# A nanobody interface with excinuclease ABC subunit C

## The starting complex

The target was excinuclease ABC subunit C from Cytophagales, possibly a single domain of the protein, and the binder was a 126-residue nanobody. All structures and binding effects described here were computed, not measured.

Target sequence: MDTFTVYILYSPTIDKFYIGYTSNIEQRLHFHNDSDKNKIWTKRGQPWEVFFTIQGLHKSQALKIEKYIKRMKSKKHIQELPNNPKSVEELKVKFR

Starting nanobody: QVQLQESGGGLVMTGGSLRLSCAVSGRTVKIYAMAWFRQAPGKEREFVSGMRLSPKFTYSADSVKDRFTISRDKTKNTVYLQMNSLKPEDTAVYYCAADTKGTGSNWVLPETYNYWGQGTQVTVSS

This is the structural model for those sequences.
Amino acid sequence: MDTFTVYILYSPTIDKFYIGYTSNIEQRLHFHNDSDKNKIWTKRGQPWEVFFTIQGLHKSQALKIEKYIKRMKSKKHIQELPNNPKSVEELKVKFR
Amino acid sequence: QVQLQESGGGLVMTGGSLRLSCAVSGRTVKIYAMAWFRQAPGKEREFVSGMRLSPKFTYSADSVKDRFTISRDKTKNTVYLQMNSLKPEDTAVYYCAADTKGTGSNWVLPETYNYWGQGTQVTVSS
């Protein structure tokens, strides 16, 4: 059974976060930072850095957590996730 | 390779203040975050205060957030911890730590940081 990661990237170039999920974080980060292959809006934010990840998820769990984080719509709330491990564990339980 | 050297520890009375310094040298890699941890005898190492360098912001444990402030002097390549209103329970060895891995791990966990200083003792007496 493949494990999934919800990831949050940060662009210092455009000062924006990108939220996604993947079964292969290294391959996905490489795509976002590929100047030739990346044709979506994240190209303008290169280079992207990993800001936070939530690993060890089932696919449906990762999708639900990704949607939840996207709906926060607050830069402040996204910035607080990495220093609140209880909130992360609560999300994993909530969307199990 | 990154080297971290803490200084500024010592003995201080309850209610007093100290300023810890962490000199950063040997940089050939990007540093994503800097943090202070502390460890009292018989206890686990615990997170105190940290700062993200990109995007730039700071965060502190609830027990210290109204009393301790982390800051950075880019020109001196030094990170500080201003500790005010010190209490006996703040007595510990304080460690400076750096994350150069950038893997997105939880920032309050010691495992997230791959470079550490040797520590500086802070003792708060009644």

Numbering is sequential along each chain rather than following an antibody scheme. Residues belong to the nanobody unless marked as the target's.

The nanobody lay across a target strand, Glu49 to Thr53, and a helical stretch around target Pro82. In CDR1, Lys30 formed a salt bridge with target Glu49. CDR2 gathered around target Phe51, while CDR3 made backbone hydrogen bonds with target Thr53 and Pro82 and rested against target Pro85.

## CDR2 and the strand around target Phe51

The Pro55Ala + Tyr59Met variant was predicted to bind less avidly than the starting design. In CDR2, Ala55 kept proline's contact with target Tyr10 but lost Phe51, while Met59 touched target Pro82 as well as Asn83. Trp107 also lost its backbone bond to target Pro82. Thinner cover over target Phe51 may have contributed, but the mutations were not separated.

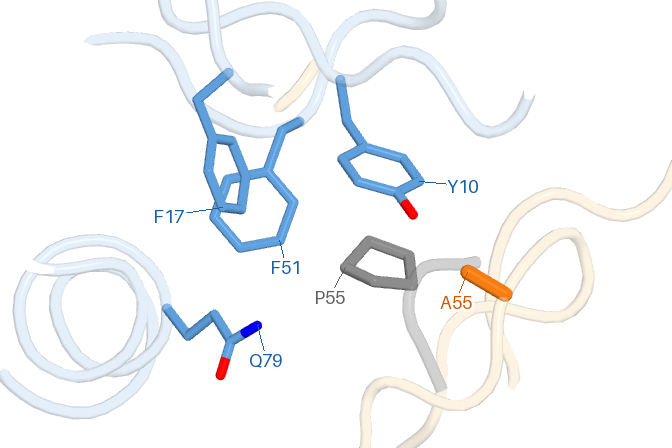
Pro55Ala is shown near target Tyr10, Phe17 and Phe51, with the old side chain gray, the new one orange and target residues blue. In every panel, a dashed line is a polar contact in that particular model; the text follows the consensus of the predictions, so the two can differ.

Under Tyr59Gln + Gly104Trp, the modelled interaction was strongly disfavoured. Tyr59 had rested on target Asn83, and Gly104 in CDR3 had paired with the backbone of target Thr53. The variant could not be placed reliably, so its contacts were unknown. Tryptophan may have been too bulky for such a close backbone approach.

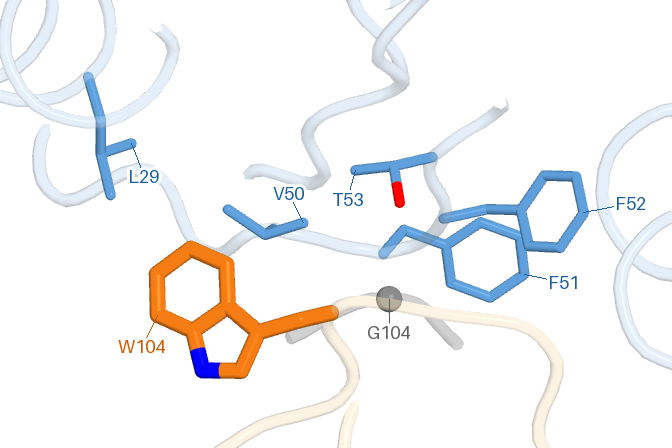
Gly104Trp is shown beside target Val50, Phe51, Phe52 and Thr53.

Phe57Leu made for a better predicted binder and became the running best. Leucine lay against target Phe51 and Gln79, just as phenylalanine had. The contacts did not explain the gain, although a smaller hydrophobic side chain may have fitted more comfortably.

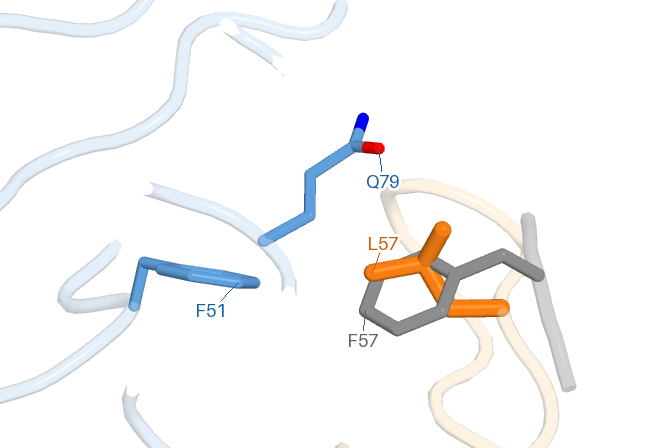
Phe57Leu is shown with target Phe51 and Gln79.

## CDR3 between the strand and the helices

Predicted binding improved with Asn106Tyr + Leu109Tyr, and both mutations were carried forward. Asn106 had touched target Phe52 and Pro85, and tyrosine extended this to Pro82 and Val88. Tyr109 reached target Pro85, where leucine had made no lasting contact. Aromatic rings stack well on prolines and plausibly covered more of this nonpolar patch, though neither mutation could be credited alone.

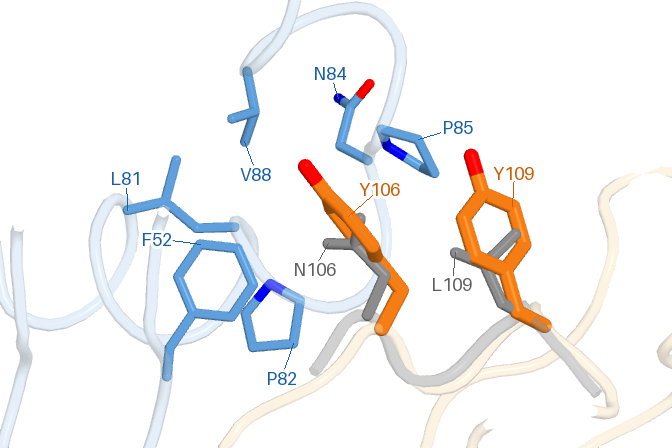
Asn106Tyr + Leu109Tyr is shown with target Phe52, Pro82, Pro85 and Val88.

With Thr103Ser + Gly104Arg applied, expected binding was reduced. Ser103 lost the backbone hydrogen bond that threonine had made to target Thr53. Arg104 preserved glycine's backbone pairing and added contacts with target Val50 and Thr53. These did not compensate, perhaps because the loop accommodated a side chain poorly here.

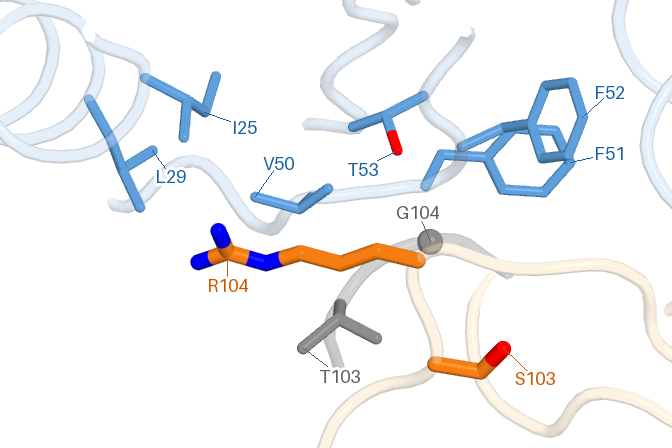
Thr103Ser + Gly104Arg is shown along target Val50 to Thr53.

The computed effect of Arg52Trp + Val108Leu, judged against the running best, was a reduction in binding. In CDR2, Trp52 still lay on target Phe51 but lacked arginine's hydrogen bond to the backbone of target Val50. Leu108 met target Asn83 and Pro85, as valine had. The missing polar link was a plausible cause.

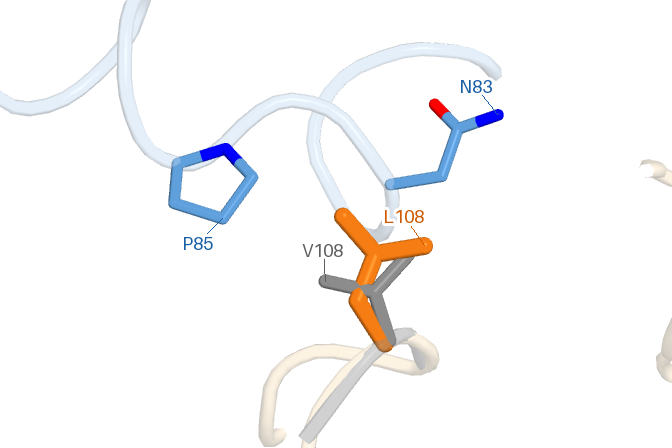
Val108Leu is shown with target Asn83 and Pro85.

The Leu57Phe + Tyr106Arg variant was expected to bind far less avidly than the running best. Phe57 undid the earlier favourable mutation, with the same contact partners. Arg106 retained target Phe52, Pro85 and Val88 but lost Pro82, and Thr103 lost its bond to target Thr53. A flexible, charged chain probably suited this patch less well than a ring, compounding the reversion.

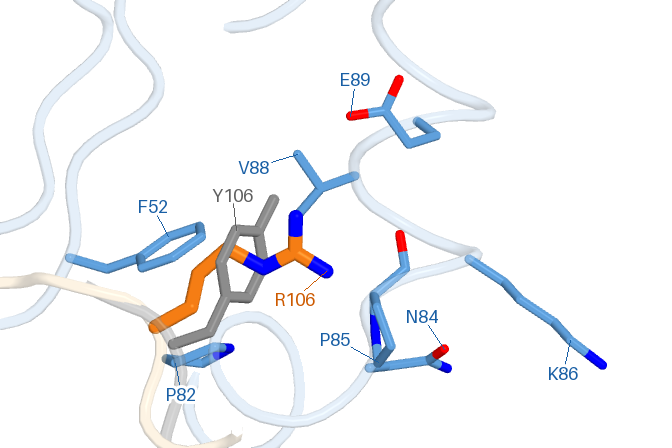
Tyr106Arg is shown among target Phe52, Pro82, Pro85 and Val88.

## The backbone contacts at target Thr53 and Pro82

Under Gly104Ser + Trp107Tyr, the predicted interaction was disfavoured. Residues 103 and 104 both lost their bonds to target Thr53. Tyr107 held the backbone bond to target Pro82 but gave up tryptophan's packing against Pro82 and Asn83. New contacts from Tyr59 to target Gln79 and Pro82 did not offset the changes.

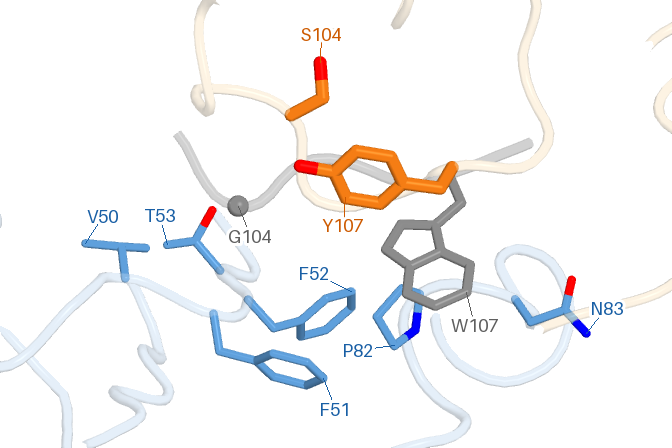
Gly104Ser + Trp107Tyr is shown with target Phe52, Thr53, Pro82 and Asn83.

Gly104Ser alone made for a worse predicted binder. Serine touched target Phe52, but residues 103 and 104 again lost their bonds to target Thr53. Even a small side chain was therefore costly, suggesting that the loop relied on glycine's compactness or backbone freedom.

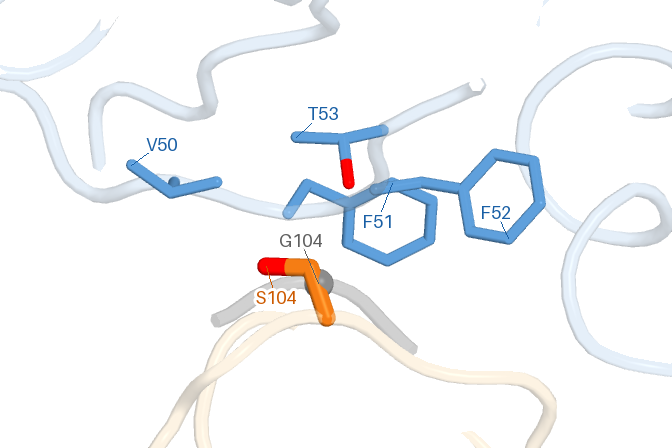
Gly104Ser is shown beside target Val50 to Thr53.

With Thr103Ser + Trp107Asp, modelled binding improved, and this variant became the running best. Ser103 only grazed target Val50 and Thr53, without threonine's hydrogen bond. Asp107 shed tryptophan's packing but kept the backbone bond to target Pro82. Meanwhile, Arg52 reached target Pro82 and Tyr59 bonded to the backbone of target Gln79. Removing the large ring may have let CDR2 settle closer, although neither mutation was tested alone.

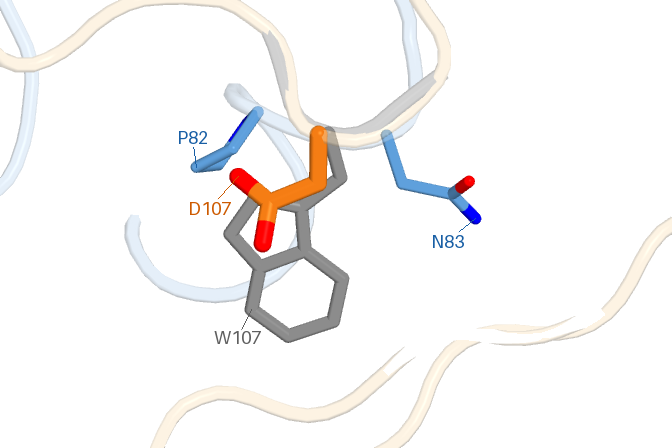
Trp107Asp is shown with target Pro82 and Asn83.

## The helical face and its flanking contacts

With Tyr109Trp applied, predicted binding was maintained at about the same level, and tyrosine was retained. Either ring rested on target Pro85, so the larger one apparently found nothing further to engage.

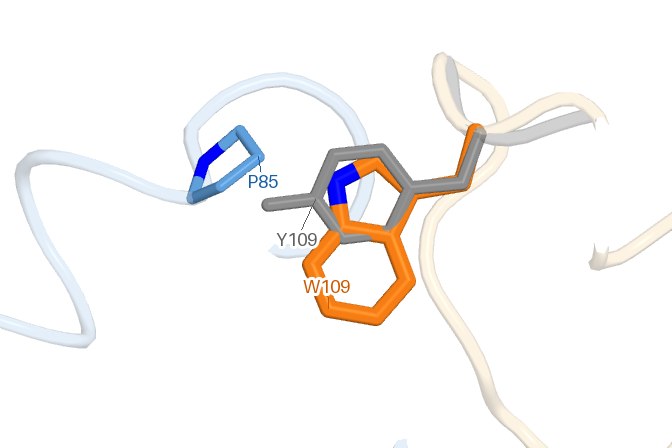
Tyr109Trp is shown against target Pro85.

The effect of Tyr59Glu + Tyr106Trp on computed binding was a large reduction. Glu59 kept target Asn83 but lost tyrosine's bond to the Gln79 backbone and its packing on Pro82. Trp106 retained all of tyrosine's partners and added target Asn84. The losses pointed to position 59, though a cost from the bulkier ring at 106 could not be excluded.

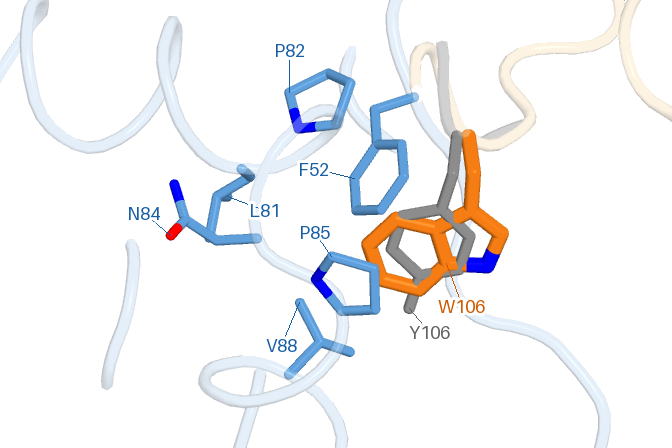
Tyr106Trp is shown among target Phe52, Pro82, Asn84, Pro85 and Val88.

The Tyr59Val + Gly104Ser variant was predicted to bind far less avidly than the running best. Valine, short and without a hydroxyl, reached only target Asn83. Ser104 touched target Phe52 and this time kept the backbone pairing with Thr53, but lost glycine's additional bond to that residue. Since serine had already been unfavourable alone, both mutations may have contributed.

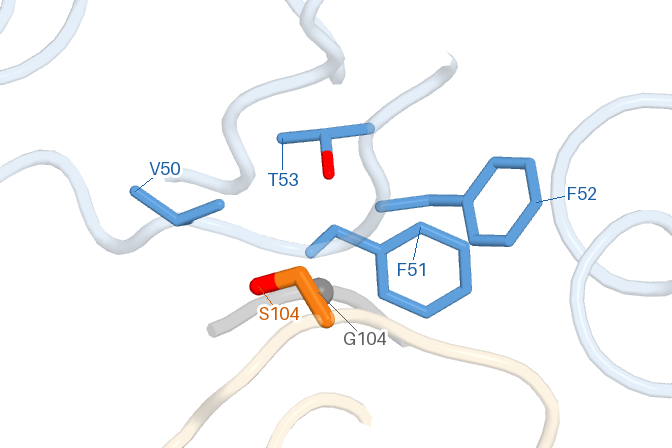
Gly104Ser is shown with target Phe51, Phe52 and Thr53.

Under Arg52Gly + Asp107Tyr, the modelled interaction was strongly disfavoured. Arg52 had bonded to the backbone of target Phe51 and packed against Phe51 and Pro82, whereas glycine made no stable contact. Ser54 lost its bond to target Glu49, and Pro55 left target Tyr10 and Phe51. Tyr107 added packing on target Pro82 and Lys56 gained a salt bridge to target Asp15, but CDR2 appeared to have lost its support.

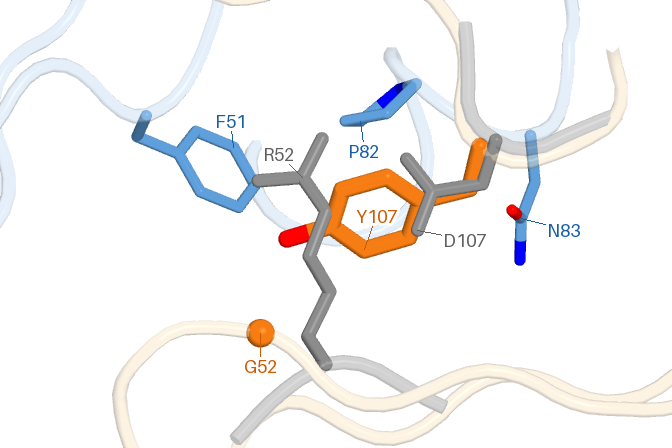
Arg52Gly + Asp107Tyr is shown with target Phe51, Pro82 and Asn83.

Asp107Tyr + Tyr109Glu made for a worse predicted binder. Glu109 scarcely reached target Pro85, where the ring had rested. Tyr107 packed on target Pro82, while Arg52 lost that contact and moved its hydrogen bond from target Phe51 to Val50. Ser54 also let go of target Glu49. Crowding at 107 and the lost ring at 109 were both possible causes.

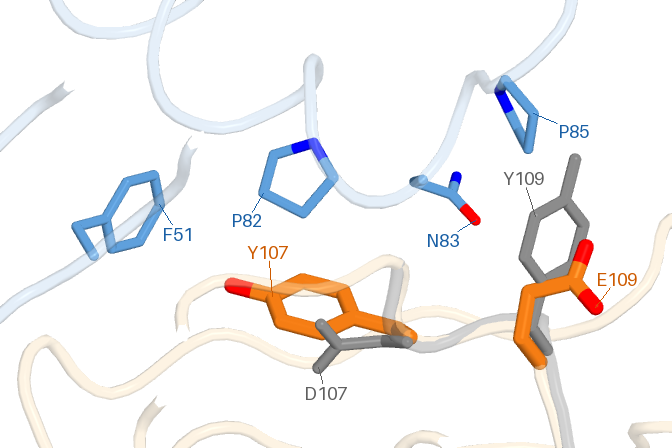
Asp107Tyr + Tyr109Glu is shown with target Phe51, Pro82, Asn83 and Pro85.

Predicted binding deteriorated sharply with Tyr59Lys. Lysine lost tyrosine's contacts with target Gln79 and Pro82 and only brushed Asn83. The nanobody shifted, separating Gly104 from target Thr53 and Arg52 from target Pro82. This single mutation suggested that Tyr59 helped to position the whole interface.

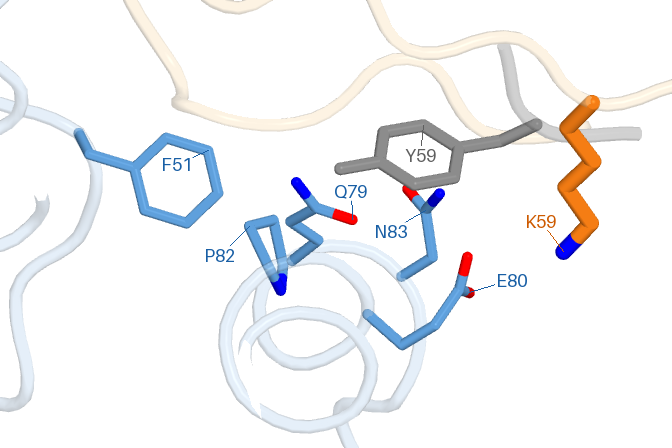
Tyr59Lys is shown with target Gln79, Pro82 and Asn83.

## The resulting design

The best design overall carried Phe57Leu + Thr103Ser + Asn106Tyr + Trp107Asp + Leu109Tyr. It was predicted to bind far better than the start, and its interface was modelled with confidence.

Final nanobody: QVQLQESGGGLVMTGGSLRLSCAVSGRTVKIYAMAWFRQAPGKEREFVSGMRLSPKLTYSADSVKDRFTISRDKTKNTVYLQMNSLKPEDTAVYYCAADTKGSGSYDVYPETYNYWGQGTQVTVSS

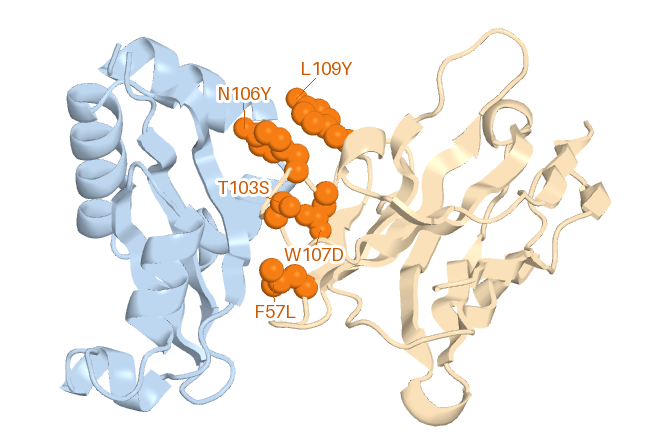
The whole final complex is shown with the target pale blue, the nanobody pale orange and side chains that differ from the start as orange spheres.

## What the target favoured

Around target Phe51, the predictions favoured leucine over phenylalanine at 57, with Pro55 retained and Arg52 supplying both packing and a hydrogen bond to the strand. Lys30 and Ser54 provided polar partners for target Glu49, though neither was varied. On the helical face, the predictions favoured rings: Tyr59 across target Gln79, Pro82 and Asn83, Tyr106 on the patch from target Phe52 to Val88, and tyrosine or tryptophan at 109 on target Pro85.

The CDR3 backbone also carried the interface, through glycine at 104 against target Thr53 and residue 107 against target Pro82. The latter needed no large side chain, and aspartate served alongside Ser103. The predictions argued against any of the tested replacements for Tyr59 or Gly104 and, on the evidence of paired mutations only, against removing Arg52 or exchanging the rings at 106 and 109 for charged side chains.